Variants of a nanobody against an antibiotic biosynthesis monooxygenase

We begin with a nanobody of 123 residues that has no convincing place to sit on its target, an antibiotic biosynthesis monooxygenase from Sphingomonadales. Every structure and binding outcome I describe comes from computation, and none has been measured.

Here is the target: MFLVVFRNRKRADIDQQAYDAEAQAMEDLAAQQPGFVSFKTYAADDGEMIALSEWASEAAALAWRRHHDHAQVQARGRSDYYSEYTLFACDDPRIHRFP

And here is the starting nanobody: EVQLLESGGGEVQPGGSLRLSCAASGFTFSEKNMSWYRQAPGKQREWVSTIYTDGSTKYAESVKGRFTISRDNAKNTLYLQMSSLRAEDTAVYYCATTFEGYRGDSRSYELYWGQGTLVTVKP

A model of the two together, with the target as the first chain:
């Protein structure tokens, strides 16, 4: 199992409708990719966002990162939408569930 | 209620063949991409194959050329034809699909999978 955590903040004057449409399209597309397991987002009160995704393997997560359509949206994210972000990637994280 | 019920597992000799089936209910089967995953004892879940609603297919490199995924939308059934089986194919095989969910203003996508069917390839 491979975990990706994307922590980000938006720029002050983004086209919010364009961002929301692109983000939803990419989330829908990611959910159709080989090896996809889960995706979930969280918003903090101060505007910081966290997206968690789980993949069956690092290879699956890497193939998604390199997906043609996703790569184009990532470039627009850097140029148009995000003021900053940090991406954490973890192969085989230790998992404990309750219940 | 969503149900995914796998069947067709069993013991087989190396080089042998098996056909797995997955009976689906509780959702519009023809509108969902369907996948097979597997989990060997003590190992992480591994993606095997996906068949998309347009009929296109994808396979993990480890099974390409040996496994064939197919679907019958009239019977709400997913299939996996396995041939040239090897010891490393020993696993519990799961039929799976992704559902979208919402929690407040958050979105989630989660894999739903059945209870599985055991395939054992004898050494």

I number each chain sequentially, without an antibody numbering scheme. Mutations are always in the binder, and each variant is built on, and compared with, the best design so far, which I call the incumbent.

We start in CDR2, at a lysine with no partner we can assign. K58->E is worth a look, because it is predicted to impair binding. The variant has no reliable pose either, so contacts cannot tell us why the charge reversal hurts.

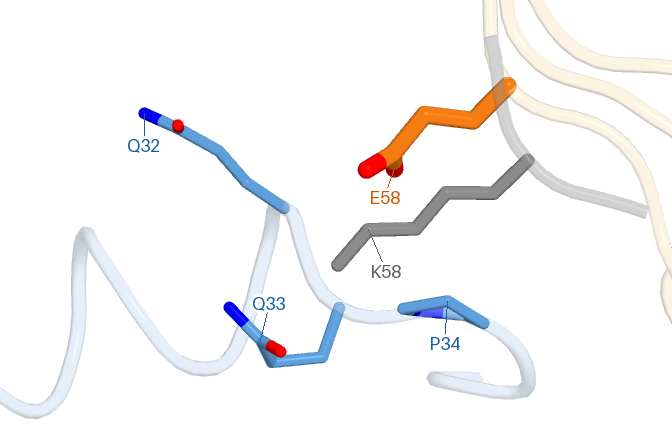
K58->E is shown near target Q32, Q33 and P34, with the old side chain gray, the new one orange and target residues blue. Dashes in these pictures mark polar contacts in a single prediction; some don't hold up in repeat predictions, and the text doesn't count them.

T98->F puts a large aromatic ring in CDR3, again where the old contacts are unknown. With this mutation, the modelled hold on the target loosens. The placement remains too uncertain for an explanation, and we keep the starting design.

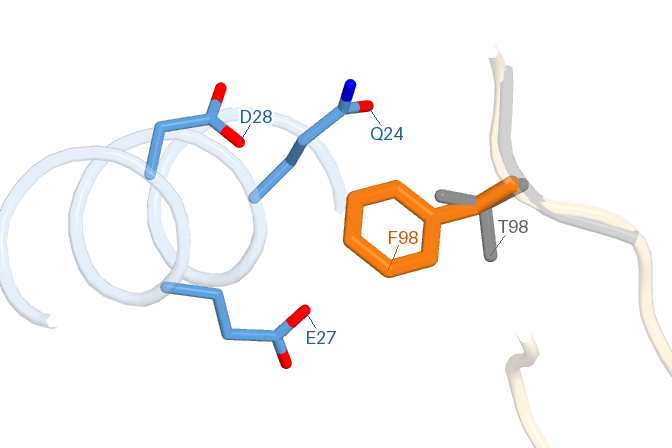
T98->F appears beside target Q24, E27 and D28, with the old binder laid onto the new pose.

E100->K reverses the charge of a CDR3 glutamate, whose surroundings are equally uncertain. This variant is predicted to bind more avidly than the incumbent. We now have a credible pose, in which K100 forms a salt bridge with D28 on a target helix. That helix also carries E27, so it plausibly welcomes a positive charge and repels a negative one. We carry K100 forward.

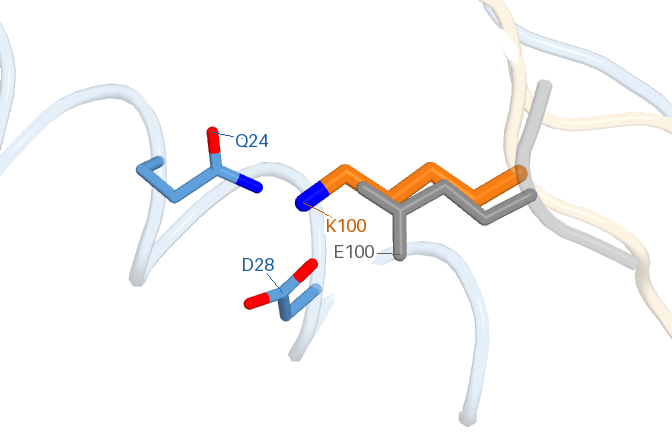
E100->K is shown with target Q24 and D28.

Further along CDR3, S106 hydrogen-bonds to the backbone of T41, on a target strand. S106->N deserves a look, because it improves computed binding. The asparagine rests against target T41 and Y42, while binder R103 takes up a hydrogen bond to the T41 backbone and touches Y42. Broader coverage of the strand may explain the gain, and N106 stays.

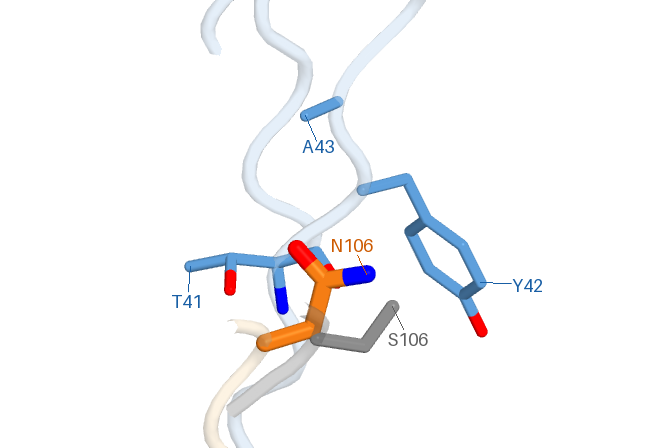
S106->N is shown with target T41, Y42 and A43.

T98->V/Y109->Q changes two CDR3 residues. T98 touches target F36. Y109 lies across target E27, D28, A31, F36 and F39, hydrogen-bonding to D28 and pairing backbones with F39. With these mutations, the predicted hold tightens, and both go forward.

V98 still meets F36, and its nonpolar side chain may suit that ring better. Q109 keeps the tyrosine's hydrogen bonds and adds one to the E27 backbone. Elsewhere, binder K58 and E110 gain contact with target P34 and S38 respectively, while binder R103 loses its bond to T41. This pair alone cannot tell us which mutation helps.

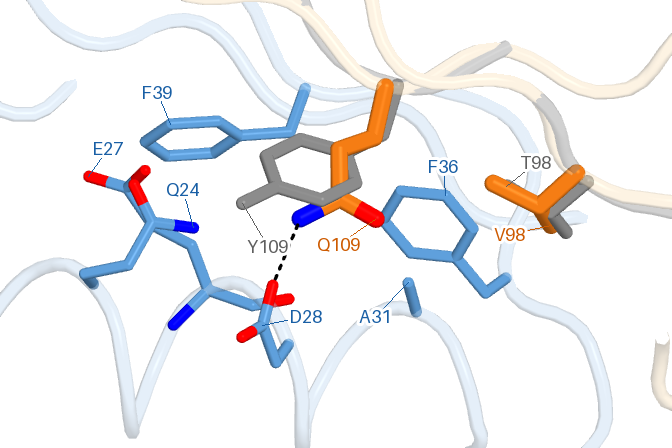
T98->V/Y109->Q is shown among target Q24, E27, D28, A31, F36 and F39.

Back in CDR2, Y52 leans on target Q32 and hydrogen-bonds to its backbone. The Y52->M variant is expected to bind less avidly than the incumbent. Methionine only grazes Q32, and a new bond from binder N106 to the target A43 backbone does not compensate. The tyrosine's ring and hydroxyl probably both matter here.

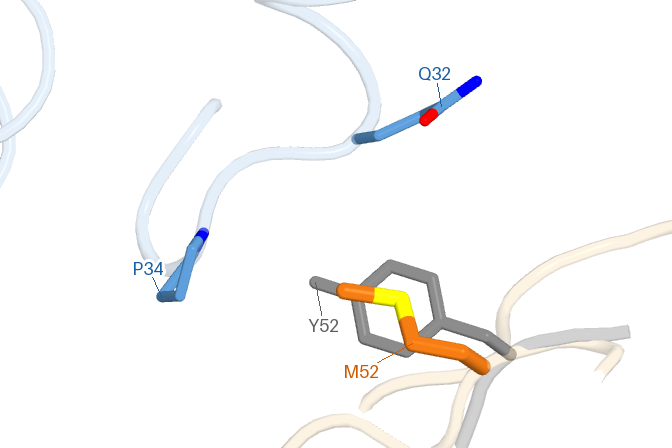
Y52->M is shown with target Q32 and P34.

Now take K58->R/E110->Y. K58 touches target P34, while E110, in CDR3, contacts target S38 and makes a salt bridge with K40. The pair merits attention, because it weakens predicted binding. R58 still touches P34, but Y110 merely brushes target V37 and S38, and binder Q109 slips off target A31. The missing salt bridge is a likely cause, though the arginine may contribute.

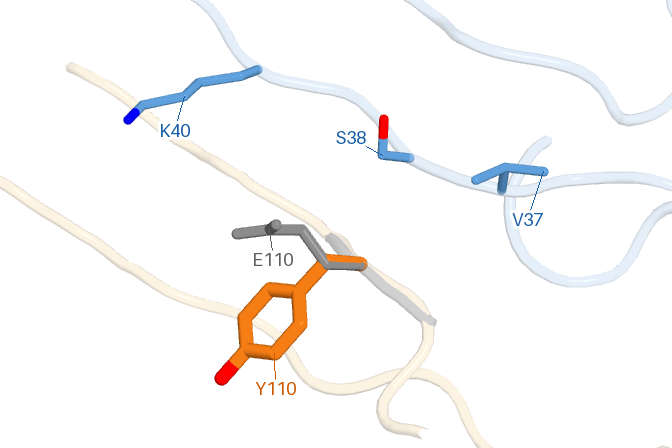
E110->Y is shown with target V37, S38 and K40.

R103->A/Q109->F replaces a CDR3 arginine that now has no lasting contact, and the glutamine that hydrogen-bonds to target E27 and D28. With this pair, the computed grip loosens. F109 spreads over the helix and target F36 and keeps the backbone pairing with F39, but its ring cannot make the glutamine's hydrogen bonds. That may be the cost, although binder Y37 also loses contact with target G35, and the alanine's effect is unknown.

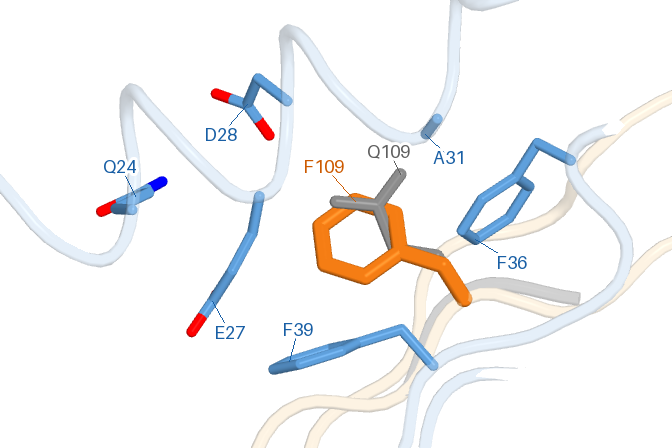
Q109->F is shown among target Q24, E27, D28, A31, F36 and F39.

K58->E/R107->S changes the lysine beside target P34 and a CDR3 arginine that forms a salt bridge with target E27 and hydrogen-bonds through its backbone to T41. This variant is predicted to bind far less avidly than the incumbent. E58 still meets P34 and S107 still pairs backbones with T41, but the salt bridge disappears, as does binder Y52's packing against target Q32. Both mutations make the binder more negative, which probably suits this acidic site poorly.

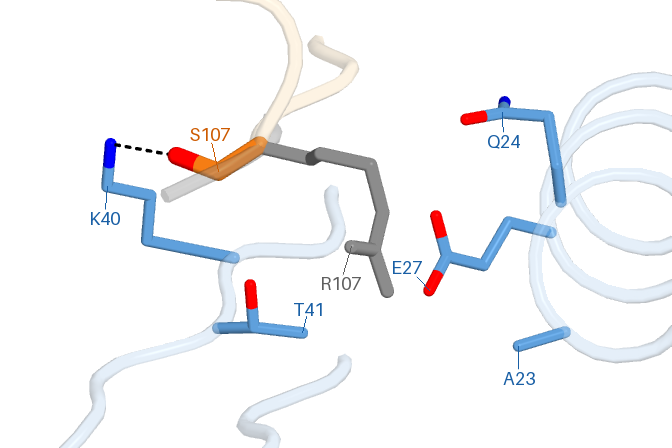
R107->S is shown with target A23, Q24, E27, K40 and T41.

K100->Y/R107->E changes the residues that form salt bridges with target D28 and E27. It is worth a look, because it severely impairs predicted binding. We no longer get a trustworthy pose at all. Presumably, removing both positive charges and offering an acid to an acidic helix undermines what positions the loop.

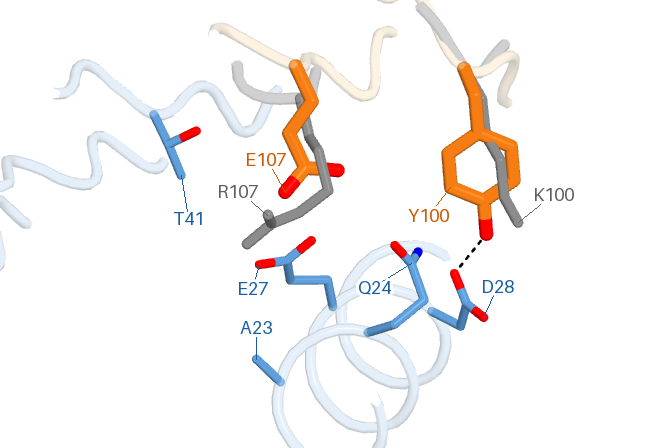
K100->Y/R107->E is shown with target A23, Q24, E27, D28 and T41.

R103->Y/Q109->Y puts tyrosines in place of the unengaged arginine and the glutamine bonded to target E27 and D28. With these, the modelled hold is essentially unchanged, so the incumbent stays. Y103 finds no consistent partner, and binder E110 loses touch with target S38. Y109 packs broadly and, unlike phenylalanine, hydrogen-bonds to D28, which may be why it is tolerated.

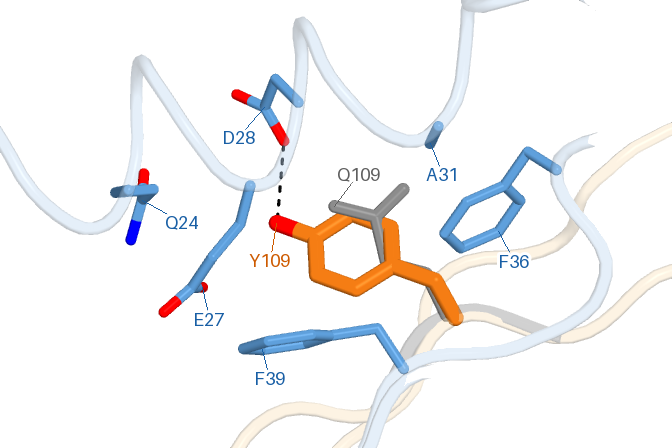
Q109->Y is shown among target Q24, E27, D28, A31, F36 and F39.

In K100->Y/N106->T, we replace the lysine paired with target D28 and the asparagine resting on target T41. This variant is expected to bind far less avidly than the incumbent. T106 keeps the T41 contact. Y100 lies against D28 without a salt bridge, and binder Q109 loses its hydrogen bonds to E27 and D28. I suspect the lost lysine unsettles this polar network, but we cannot clear the threonine.

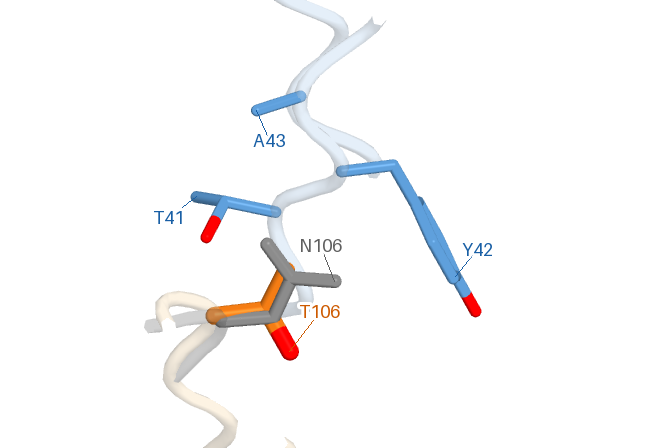
N106->T is shown with target T41, Y42 and A43.

R103->Y/L111->M changes the unengaged arginine and a CDR3 leucine that touches target V37 and pairs with its backbone. This combination deserves attention, because it improves predicted binding, and we keep both mutations. M111 preserves the V37 contacts and also reaches target F36, while Y103 has no regular partner. Binder N106 gains a bond to the target A43 backbone, and binder E110 leaves target S38. Flexible methionine may fit the hydrophobic patch better than branched leucine.

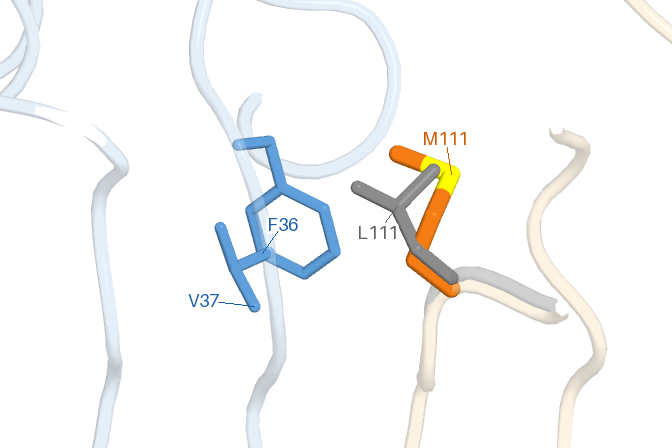
L111->M is shown with target F36 and V37.

R107->S/Q109->Y replaces the arginine that engages target Q24, E27 and T41, and the glutamine bonded to E27 and D28. With this pair, the predicted hold loosens. S107 hydrogen-bonds to E27, but the salt bridge and the T41 bonds are gone, along with binder N106's bond to target A43. Y109 hydrogen-bonds to Q24 and D28. Since tyrosine was tolerated there earlier, the lost arginine is the likelier cause.

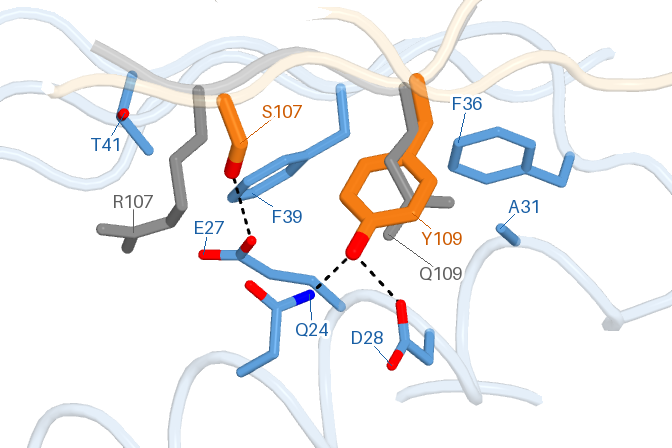
R107->S/Q109->Y is shown among target Q24, E27, D28, A31, F36, F39 and T41.

Over in CDR1, N33 makes only glancing contact with target Q32. The N33->Y variant is predicted to bind less avidly than the incumbent. Yet the tyrosine packs against target A31 and Q32 and hydrogen-bonds to the A31 backbone, and binder Y37 gains a bond to the target G35 backbone. The contacts do not explain this result.

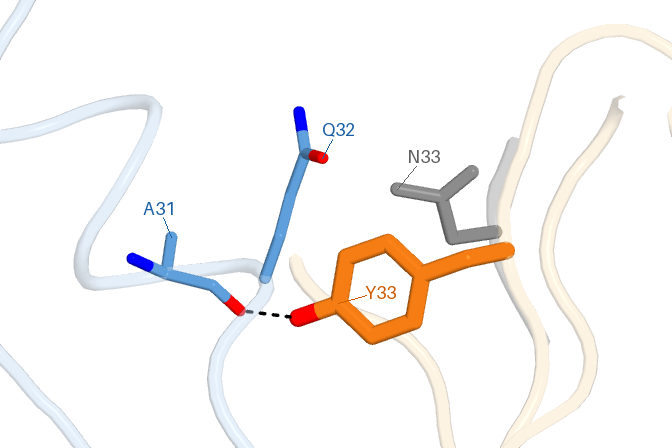
N33->Y is shown with target A31 and Q32.

Binder V98 sits against target A31 and F36. V98->I is worth a look, because a single added carbon impairs computed binding. Isoleucine keeps both partners, but binder Y37, Q109 and E110 lose their packing against target G35, A31 and K40 respectively. The space may be too tight for more bulk, which would also fit the earlier phenylalanine result at position 98.

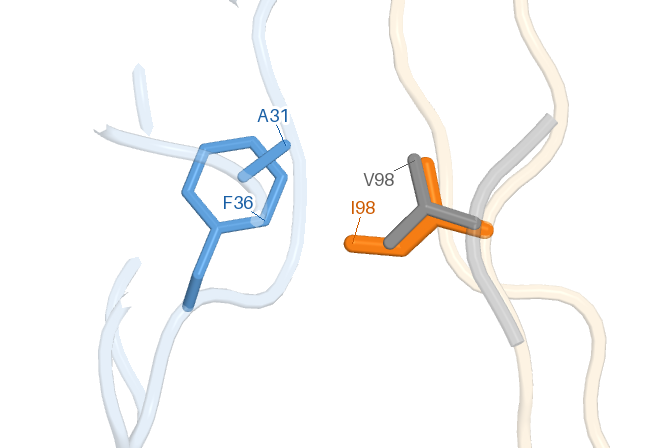
V98->I is shown with target A31 and F36.

Now consider Q109->Y alone, replacing the glutamine that bonds to target E27, D28 and F39 and touches A31 and F36. With it, the predicted hold is about the same, and we keep the incumbent. Tyrosine retains the D28 and F39 bonds and seems to trade the E27 bond for wider packing, while binder N106 loses its bond to target A43. This tie suggests, indirectly, that V98 drove the gain from T98->V/Y109->Q. Together with the R103->Y/Q109->Y tie, it also points to M111 as more useful than Y103.

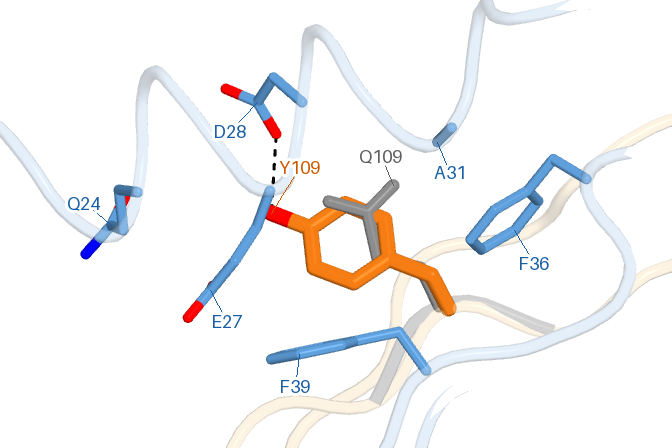
Q109->Y is shown on its own among target Q24, E27, D28, A31, F36 and F39.

The best design overall therefore carries T98->V/E100->K/R103->Y/S106->N/Y109->Q/L111->M. It is predicted to bind far better than the start, with a confidently modelled interface.

Here is its sequence: EVQLLESGGGEVQPGGSLRLSCAASGFTFSEKNMSWYRQAPGKQREWVSTIYTDGSTKYAESVKGRFTISRDNAKNTLYLQMSSLRAEDTAVYYCATVFKGYYGDNRSQEMYWGQGTLVTVKP

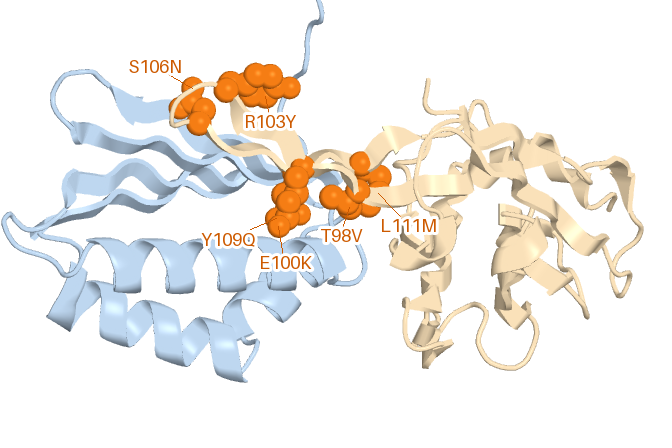
The final complex shows the target in pale blue and the binder in pale orange, with side chains that differ from the start as orange spheres.

So what does this target want? The predictions favor a CDR3 that runs along its strand, with binder positions 107, 109 and 111 pairing backbones with target T41, F39 and V37. They favor complementary charges around that pairing: binder K100 and R107 facing target D28 and E27, and binder E110 facing target K40. Near target F36, they favor a compact valine at binder position 98 and, apparently, methionine at 111. Asparagine is preferred to serine at 106, and 109 accepts glutamine or tyrosine, both able to hydrogen-bond to target D28.

Outside CDR3, the predictions favor tyrosine at binder position 52, against target Q32. Binder K58 and framework Y37 and W47 cover the target loop from P34 to F36, and framework Q44 reaches target M1 and D92, though those framework positions are untested. The things to avoid, on these predictions, are removing the salt-bridging charges, putting an acid at 58, adding bulk at 98 or 33, and assuming that more contacts must mean tighter binding.